Engineer: One residue stands out at this site: a strand tyrosine whose broad ring offers both a flat face and a polar group, with charged side chains of both signs nearby. It belongs to a DUF5666 domain-containing protein from Corallococcus, and the binder is an antibody Fv.

Target: MVDAIYTGMVYSVSSKEVVISDKGTHLPLEIGAGTRVLRDGKAISVTQLKEGEKVRAVVNLVGKSHTREIAVLTGAKARRAAGLR

Starting design: VH: DVQLQESGPSLVKPSQTLSLTCSVTGDSVSSQQWSWIRKFPGNRLEYMGYVDYDGDTDYNPSLKSRISITRDTSKNQYYLDLNSVTTEDTATYYCANLIIGYWGQGTLVTVSA VL: DIVLTQSPATLSVTPGNSVSLSCRASQSVGRFLHWYQQKSHESPRLLIKYASKLRSGIPSRFSGSGSGTDFTLSINSVETEDFGMYFCQQSSSQVHTFGGGTKLEIK

Analyst: That residue is target Tyr11. Computation alone supplies the structures and says which way each change moves binding; no measurement has confirmed any of it. HC and LC mark binder residues, numbered sequentially along each chain; the target's are called target residues.

Engineer: The first step pairs HC Ile99→Leu in CDR-H3 with LC Ser91→Gly in CDR-L3. What did the old residues do?

Analyst: HC Ile99 sits against target Met9 and Tyr11. LC Ser91 hydrogen-bonds target Tyr11 and His26 through its side chain, and His26 again through its backbone. The pair underperforms the start in silico, so the start remains the running best. Neither new residue is placed reliably enough to read contacts. Glycine has no side chain to hydrogen-bond with, which may contribute, but the two changes can't be separated.

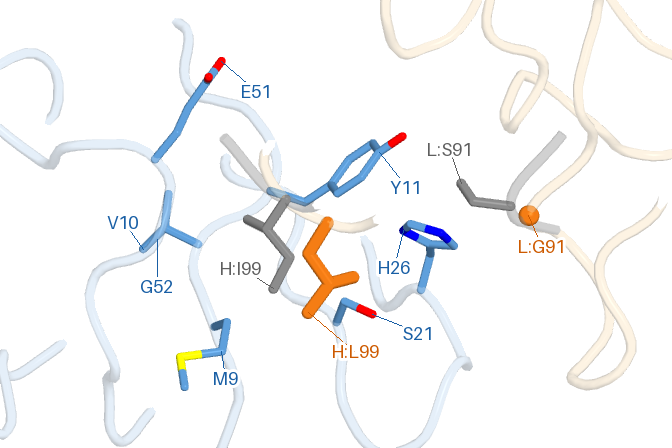
HC Ile99→Leu and LC Ser91→Gly near target Met9, Tyr11, His26 and Gly52, with old side chains gray, new ones orange and target residues blue. Each close-up shows one of several predicted models, with close polar atoms joined by dashes; only those that persist from model to model count as bonds in the text.

Engineer: Next, HC Ser31→Asp in CDR-H1 comes with LC Ser93→Tyr in CDR-L3.

Analyst: HC Ser31 only grazes target Met9 and Gly52, and LC Ser93 has no lasting contact. Computed binding stays level, and the start is kept. HC Asp31 lies at the edge of target Met9 and Arg79 without a firm bond, LC Tyr93 still finds nothing, and LC Ser91 now also rests against target His26. Asp and Arg79 carry opposite charges, but the contact is perhaps too slight to matter.

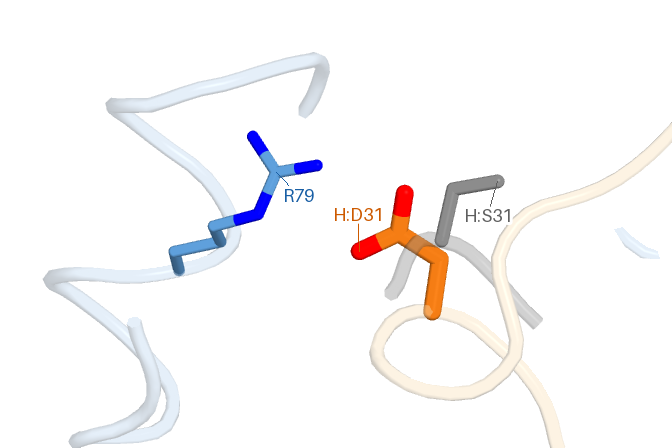
HC Ser31→Asp beside target Arg79.

Engineer: The same heavy-chain position changes again, HC Ser31→Glu, this time with LC Phe32→Tyr in CDR-L1. What is LC Phe32 touching?

Analyst: Target Tyr11, Val19 and His26, while HC Ser31 makes only its slight contacts. This version is a better predicted binder than the start and becomes the running best. HC Glu31 forms a salt bridge with target Arg79. LC Tyr32 keeps Tyr11 and His26 but not Val19, and LC Ser91 loses its side-chain hydrogen bond to His26. The new charge pair is a plausible source of the gain, though LC Tyr32 arrived with it and could share the credit.

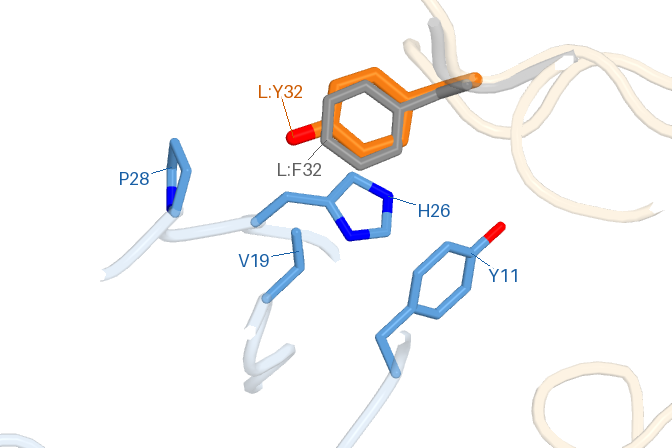
LC Phe32→Tyr among target Tyr11, Val19, His26 and Pro28.

Engineer: On that design, HC Gln33→Glu is tried alone, also in CDR-H1.

Analyst: HC Gln33 just reaches target Met9. Computed binding goes up, and the substitution is carried forward. HC Glu33 touches Met9 as lightly as before, while LC Ser91 regains its side-chain hydrogen bond to target His26. The direct contacts don't explain the improvement.

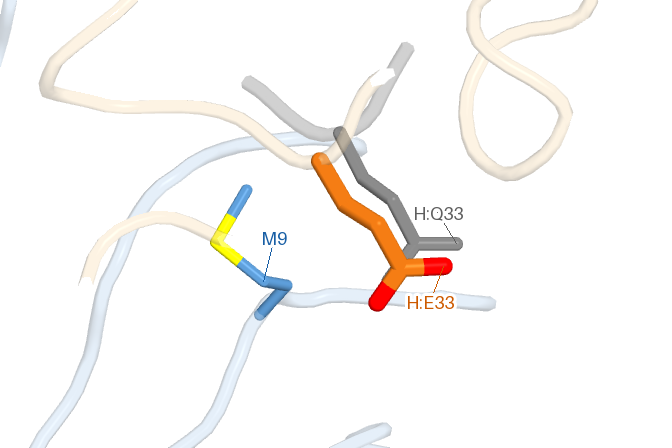
HC Gln33→Glu beside target Met9.

Engineer: Then LC Gly30→Lys, in CDR-L1. Is anything near it?

Analyst: Nothing on the target is in steady contact with LC Gly30. The substitution makes no real difference to computed binding, so it is not kept. LC Lys30 finds no partner either, which fits a position outside the working interface.

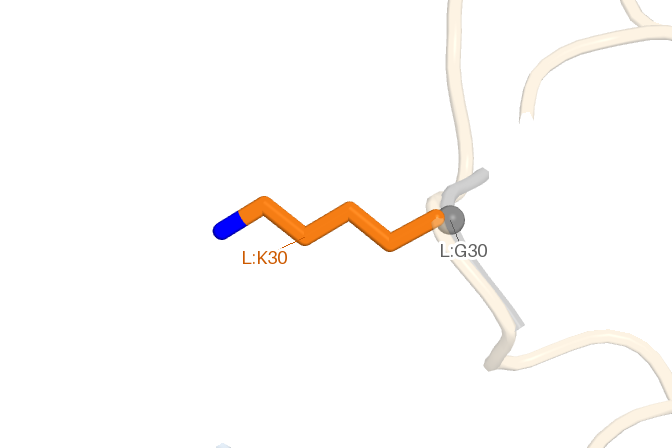
LC Gly30→Lys, with no target residue close enough to be drawn.

Engineer: Back in CDR-H1, HC Gln32→Asp.

Analyst: HC Gln32 lies against target Met9 and Gly52, and its side chain hydrogen-bonds the backbone of Gly52. The aspartate version is a far poorer predicted binder, and the running best stands. HC Asp32 keeps Met9 but loses Gly52, as does HC Ile100 in CDR-H3. HC Tyr53 gains a hydrogen bond to the backbone of target Thr7, evidently not enough to compensate. Aspartate is shorter than glutamine, so it may not reach Gly52.

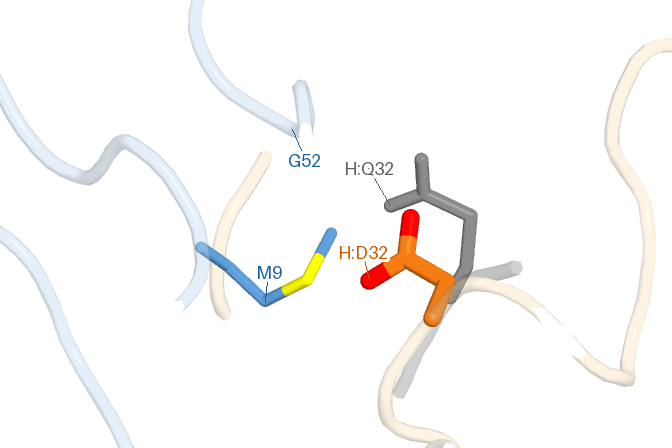
HC Gln32→Asp near target Met9 and Gly52.

Engineer: What about a framework residue, LC Lys49→Asn?

Analyst: LC Lys49 does several jobs: a side-chain hydrogen bond to the backbone of target Tyr11, contact with Tyr11 and Glu51, and a salt bridge with Glu51. Computed binding drops steeply, and the substitution is dropped. LC Asn49 has no dependable placement, so its contacts can't be read. Asparagine is shorter and uncharged, so it cannot replace the salt bridge, a likely part of the loss.

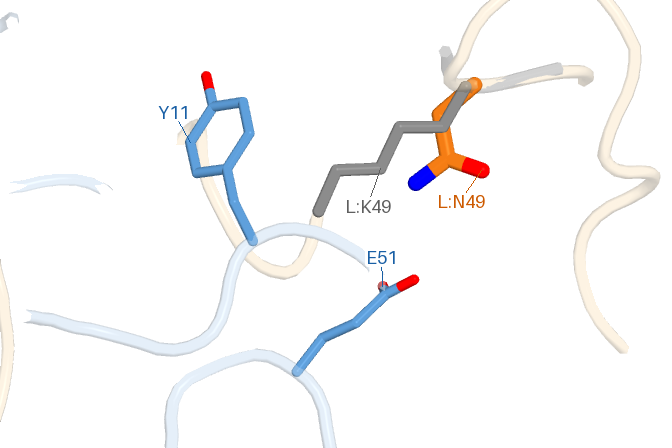
LC Lys49→Asn near target Tyr11 and Glu51.

Engineer: CDR-L3 comes up again, with LC Ser91→Asp and LC Ser93→Thr together.

Analyst: LC Ser91 holds its hydrogen bonds to target Tyr11 and His26, and LC Ser93 still has no stable contact. The pair outperforms the running best in silico and replaces it. LC Asp91 keeps the side-chain bond to Tyr11, adds packing against it, and keeps the backbone bond to His26, though not the side-chain one. LC Thr93 touches nothing. Elsewhere, HC Asp54 now sits near the like charge of target Asp22. Fuller contact with Tyr11 may help, but the two substitutions weren't tested apart.

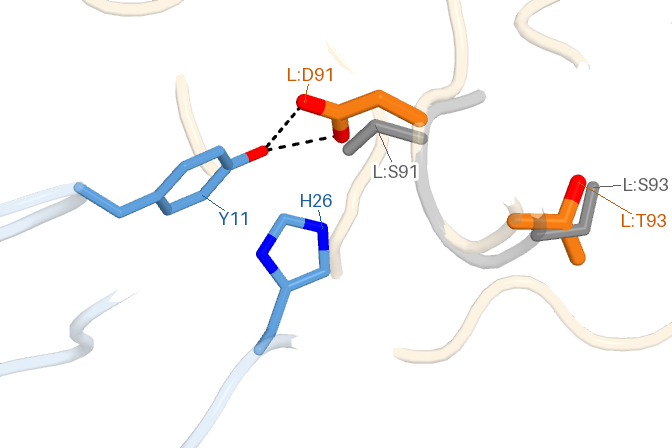
LC Ser91→Asp and LC Ser93→Thr near target Tyr11 and His26.

Engineer: LC Arg31→Lys, in CDR-L1, swaps one positive residue for another.

Analyst: LC Arg31 forms a salt bridge with target Glu17. The lysine version is predicted to bind about equally well, so the running best is unchanged. LC Lys31 shows no lasting contact of its own. It does keep the positive charge, which may still suit the acidic Glu17 nearby.

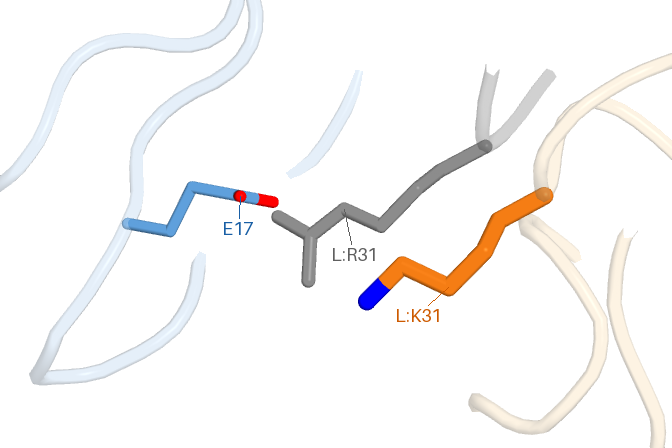
LC Arg31→Lys beside target Glu17.

Engineer: Now LC Ser52→Asp, in CDR-L2.

Analyst: LC Ser52 has no steady partner on the target. Computed binding is essentially unmoved, and the serine stays. LC Asp52 also contacts nothing, although neighboring LC Lys53 loses its side-chain hydrogen bond to the backbone of target Val13. That bond may contribute little.

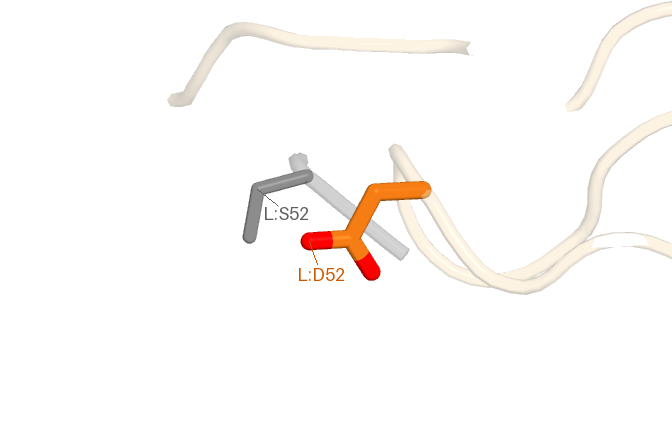
LC Ser52→Asp, with no target residue close enough to be drawn.

Engineer: Two CDR-L3 changes follow: LC Ser92→Ala and LC Gln94→Lys.

Analyst: LC Ser92 brushes target His26, and the side chain of LC Gln94 hydrogen-bonds the backbone of target Lys23. Together they neither outperform nor underperform the running best in silico, so it stands. LC Ala92 makes the same light contact, while LC Lys94 gives up its bond at Lys23 and rests against target Gly24. One contact may roughly offset the other.

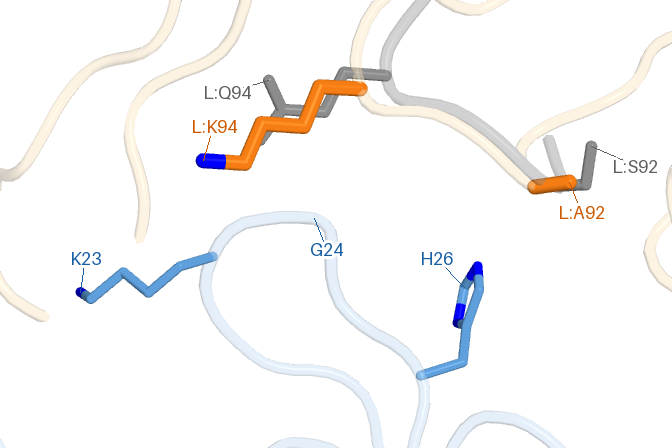
LC Ser92→Ala and LC Gln94→Lys near target Lys23, Gly24 and His26.

Engineer: This step joins HC Tyr50→Asp in CDR-H2 to LC Asp91→Ile.

Analyst: HC Tyr50 makes only light contact with target Lys23 and Gly24. LC Asp91 bonds to and packs against Tyr11, with its backbone bonded to His26. The double change underperforms badly in silico and is rejected. Neither new residue has a trustworthy position. Isoleucine's nonpolar side chain cannot hydrogen-bond Tyr11, a possible factor, but the step can't divide the blame.

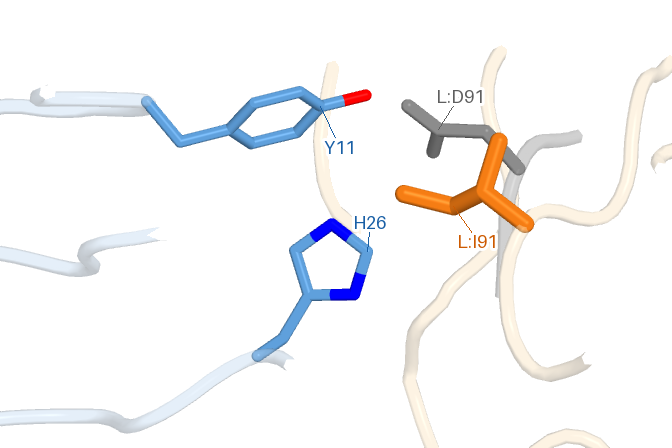
LC Asp91→Ile near target Tyr11 and His26.

Engineer: LC Arg31 is revisited, as LC Arg31→Tyr.

Analyst: The arginine still has its salt bridge with target Glu17. With tyrosine, computed binding goes down, and the arginine stays. LC Tyr31 makes no lasting contact, and LC Lys53 swaps its bond to the backbone of Val13 for packing on target Ser12. Tyrosine lacks the positive charge that both arginine and lysine could offer Glu17, which may explain the difference.

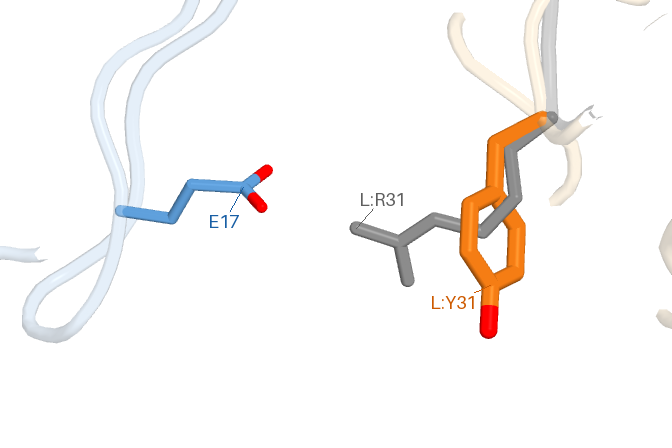
LC Arg31→Tyr beside target Glu17.

Engineer: LC Ser52→Asp returns, now with LC His96→Asn in CDR-L3.

Analyst: Neither original residue has a stable target contact. The result is a predicted binder on a par with the running best, which is retained. The new residues touch nothing either. LC Lys53 loses its bond to Val13's backbone and LC Gln94 its bond to Lys23's, so neither bond looks decisive.

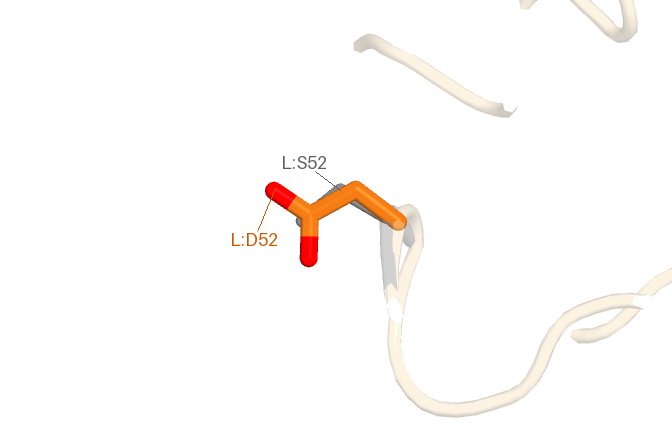
LC Ser52→Asp, with no target residue close enough to be drawn.

Engineer: And LC Ser52→Asp with LC Ser92→Ala?

Analyst: LC Ser52 is free of the target, and LC Ser92 just meets His26. Again there is no meaningful shift in computed binding, and nothing is carried forward. LC Asp52 stays unpartnered, LC Ala92 keeps the light touch on His26, and LC Lys53 loses its Val13 bond once more. The serine's hydroxyl at 92 seems dispensable.

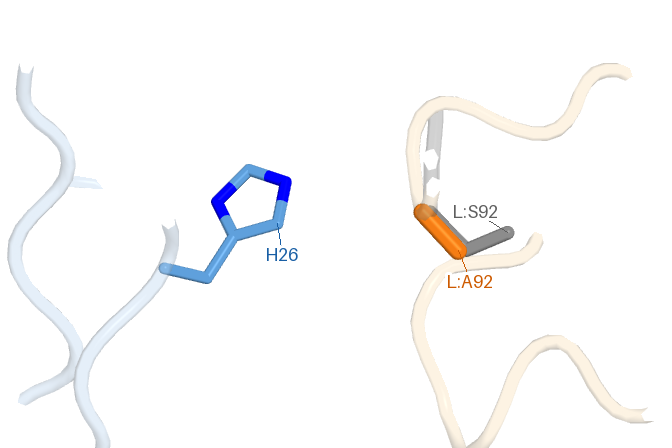
LC Ser92→Ala beside target His26.

Engineer: On the heavy chain, HC Tyr53→Phe in CDR-H2 is combined with HC Ile100→Ala in CDR-H3.

Analyst: HC Tyr53 packs against target Met9 and Lys54 and hydrogen-bonds Asp22; HC Ile100 covers Gly52. The combination is a poorer predicted binder, so both originals stay. HC Phe53 keeps Met9 and Lys54 but not the Asp22 bond, HC Ala100 only skims target Glu51, and HC Ile99 loses Tyr11. Phenylalanine lacks the hydroxyl and alanine is smaller, so either could be costly.

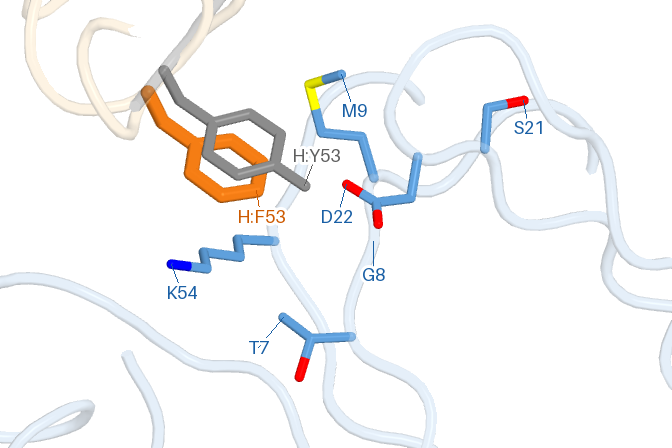
HC Tyr53→Phe near target Met9, Asp22 and Lys54.

Engineer: Then LC Tyr32→Pro, in CDR-L1.

Analyst: LC Tyr32 lies against target Tyr11 and His26. Computed binding falls sharply, and the tyrosine is kept. LC Pro32 retains His26 but not Tyr11, and LC Tyr50 loses its hydrogen bond to target Glu17. Proline has no aromatic ring to set against Tyr11, a likely reason.

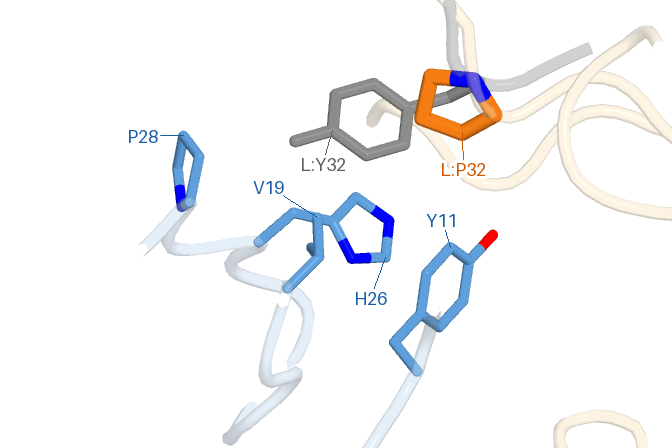
LC Tyr32→Pro near target Tyr11, Val19, His26 and Pro28.

Engineer: Which design is best overall, then?

Analyst: The one carrying HC Ser31→Glu, HC Gln33→Glu, LC Phe32→Tyr, LC Ser91→Asp and LC Ser93→Thr. It is a far better predicted binder than the start, with moderate confidence in its modelled interface.

Final design: VH: DVQLQESGPSLVKPSQTLSLTCSVTGDSVSEQEWSWIRKFPGNRLEYMGYVDYDGDTDYNPSLKSRISITRDTSKNQYYLDLNSVTTEDTATYYCANLIIGYWGQGTLVTVSA VL: DIVLTQSPATLSVTPGNSVSLSCRASQSVGRYLHWYQQKSHESPRLLIKYASKLRSGIPSRFSGSGSGTDFTLSINSVETEDFGMYFCQQDSTQVHTFGGGTKLEIK

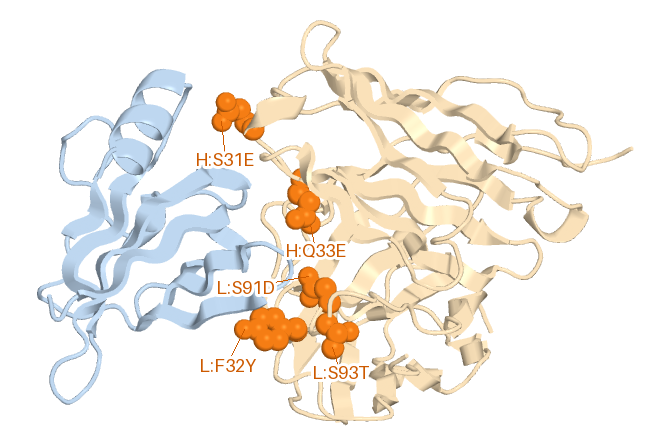
The whole final complex, with the target pale blue, the binder pale orange and the side chains that differ from the start shown as orange spheres.

Engineer: What does this target want from a binder?

Analyst: Around target Tyr11, the predictions favor an aromatic residue at LC 32, where proline fares much worse, and a long, positively charged lysine at LC 49, which also pairs with Glu51. At LC 91 they favor a small polar or acidic residue; glycine and isoleucine appear only in losing pairs, so the case against them is suggestive.

On the heavy chain, glutamine at HC 32 suits the backbone of Gly52, and aspartate there is best avoided. Glutamate at HC 31 can pair with Arg79, though its benefit was never isolated. Glutamate at HC 33 helps on its own, for reasons the contacts don't show. Keeping HC Tyr53 and HC Ile100 is the safer choice, since only their joint replacement was tried. HC Asp52, HC Asp54 and HC Asp56 all form modelled salt bridges with Lys23, but no step tests them.

LC 31 favors a positive charge near Glu17: lysine is tolerated, tyrosine is not. LC 30, 52 and 92 tolerate the changes tried, and so apparently do LC 94 and 96, so there is little predicted binding to gain from those substitutions.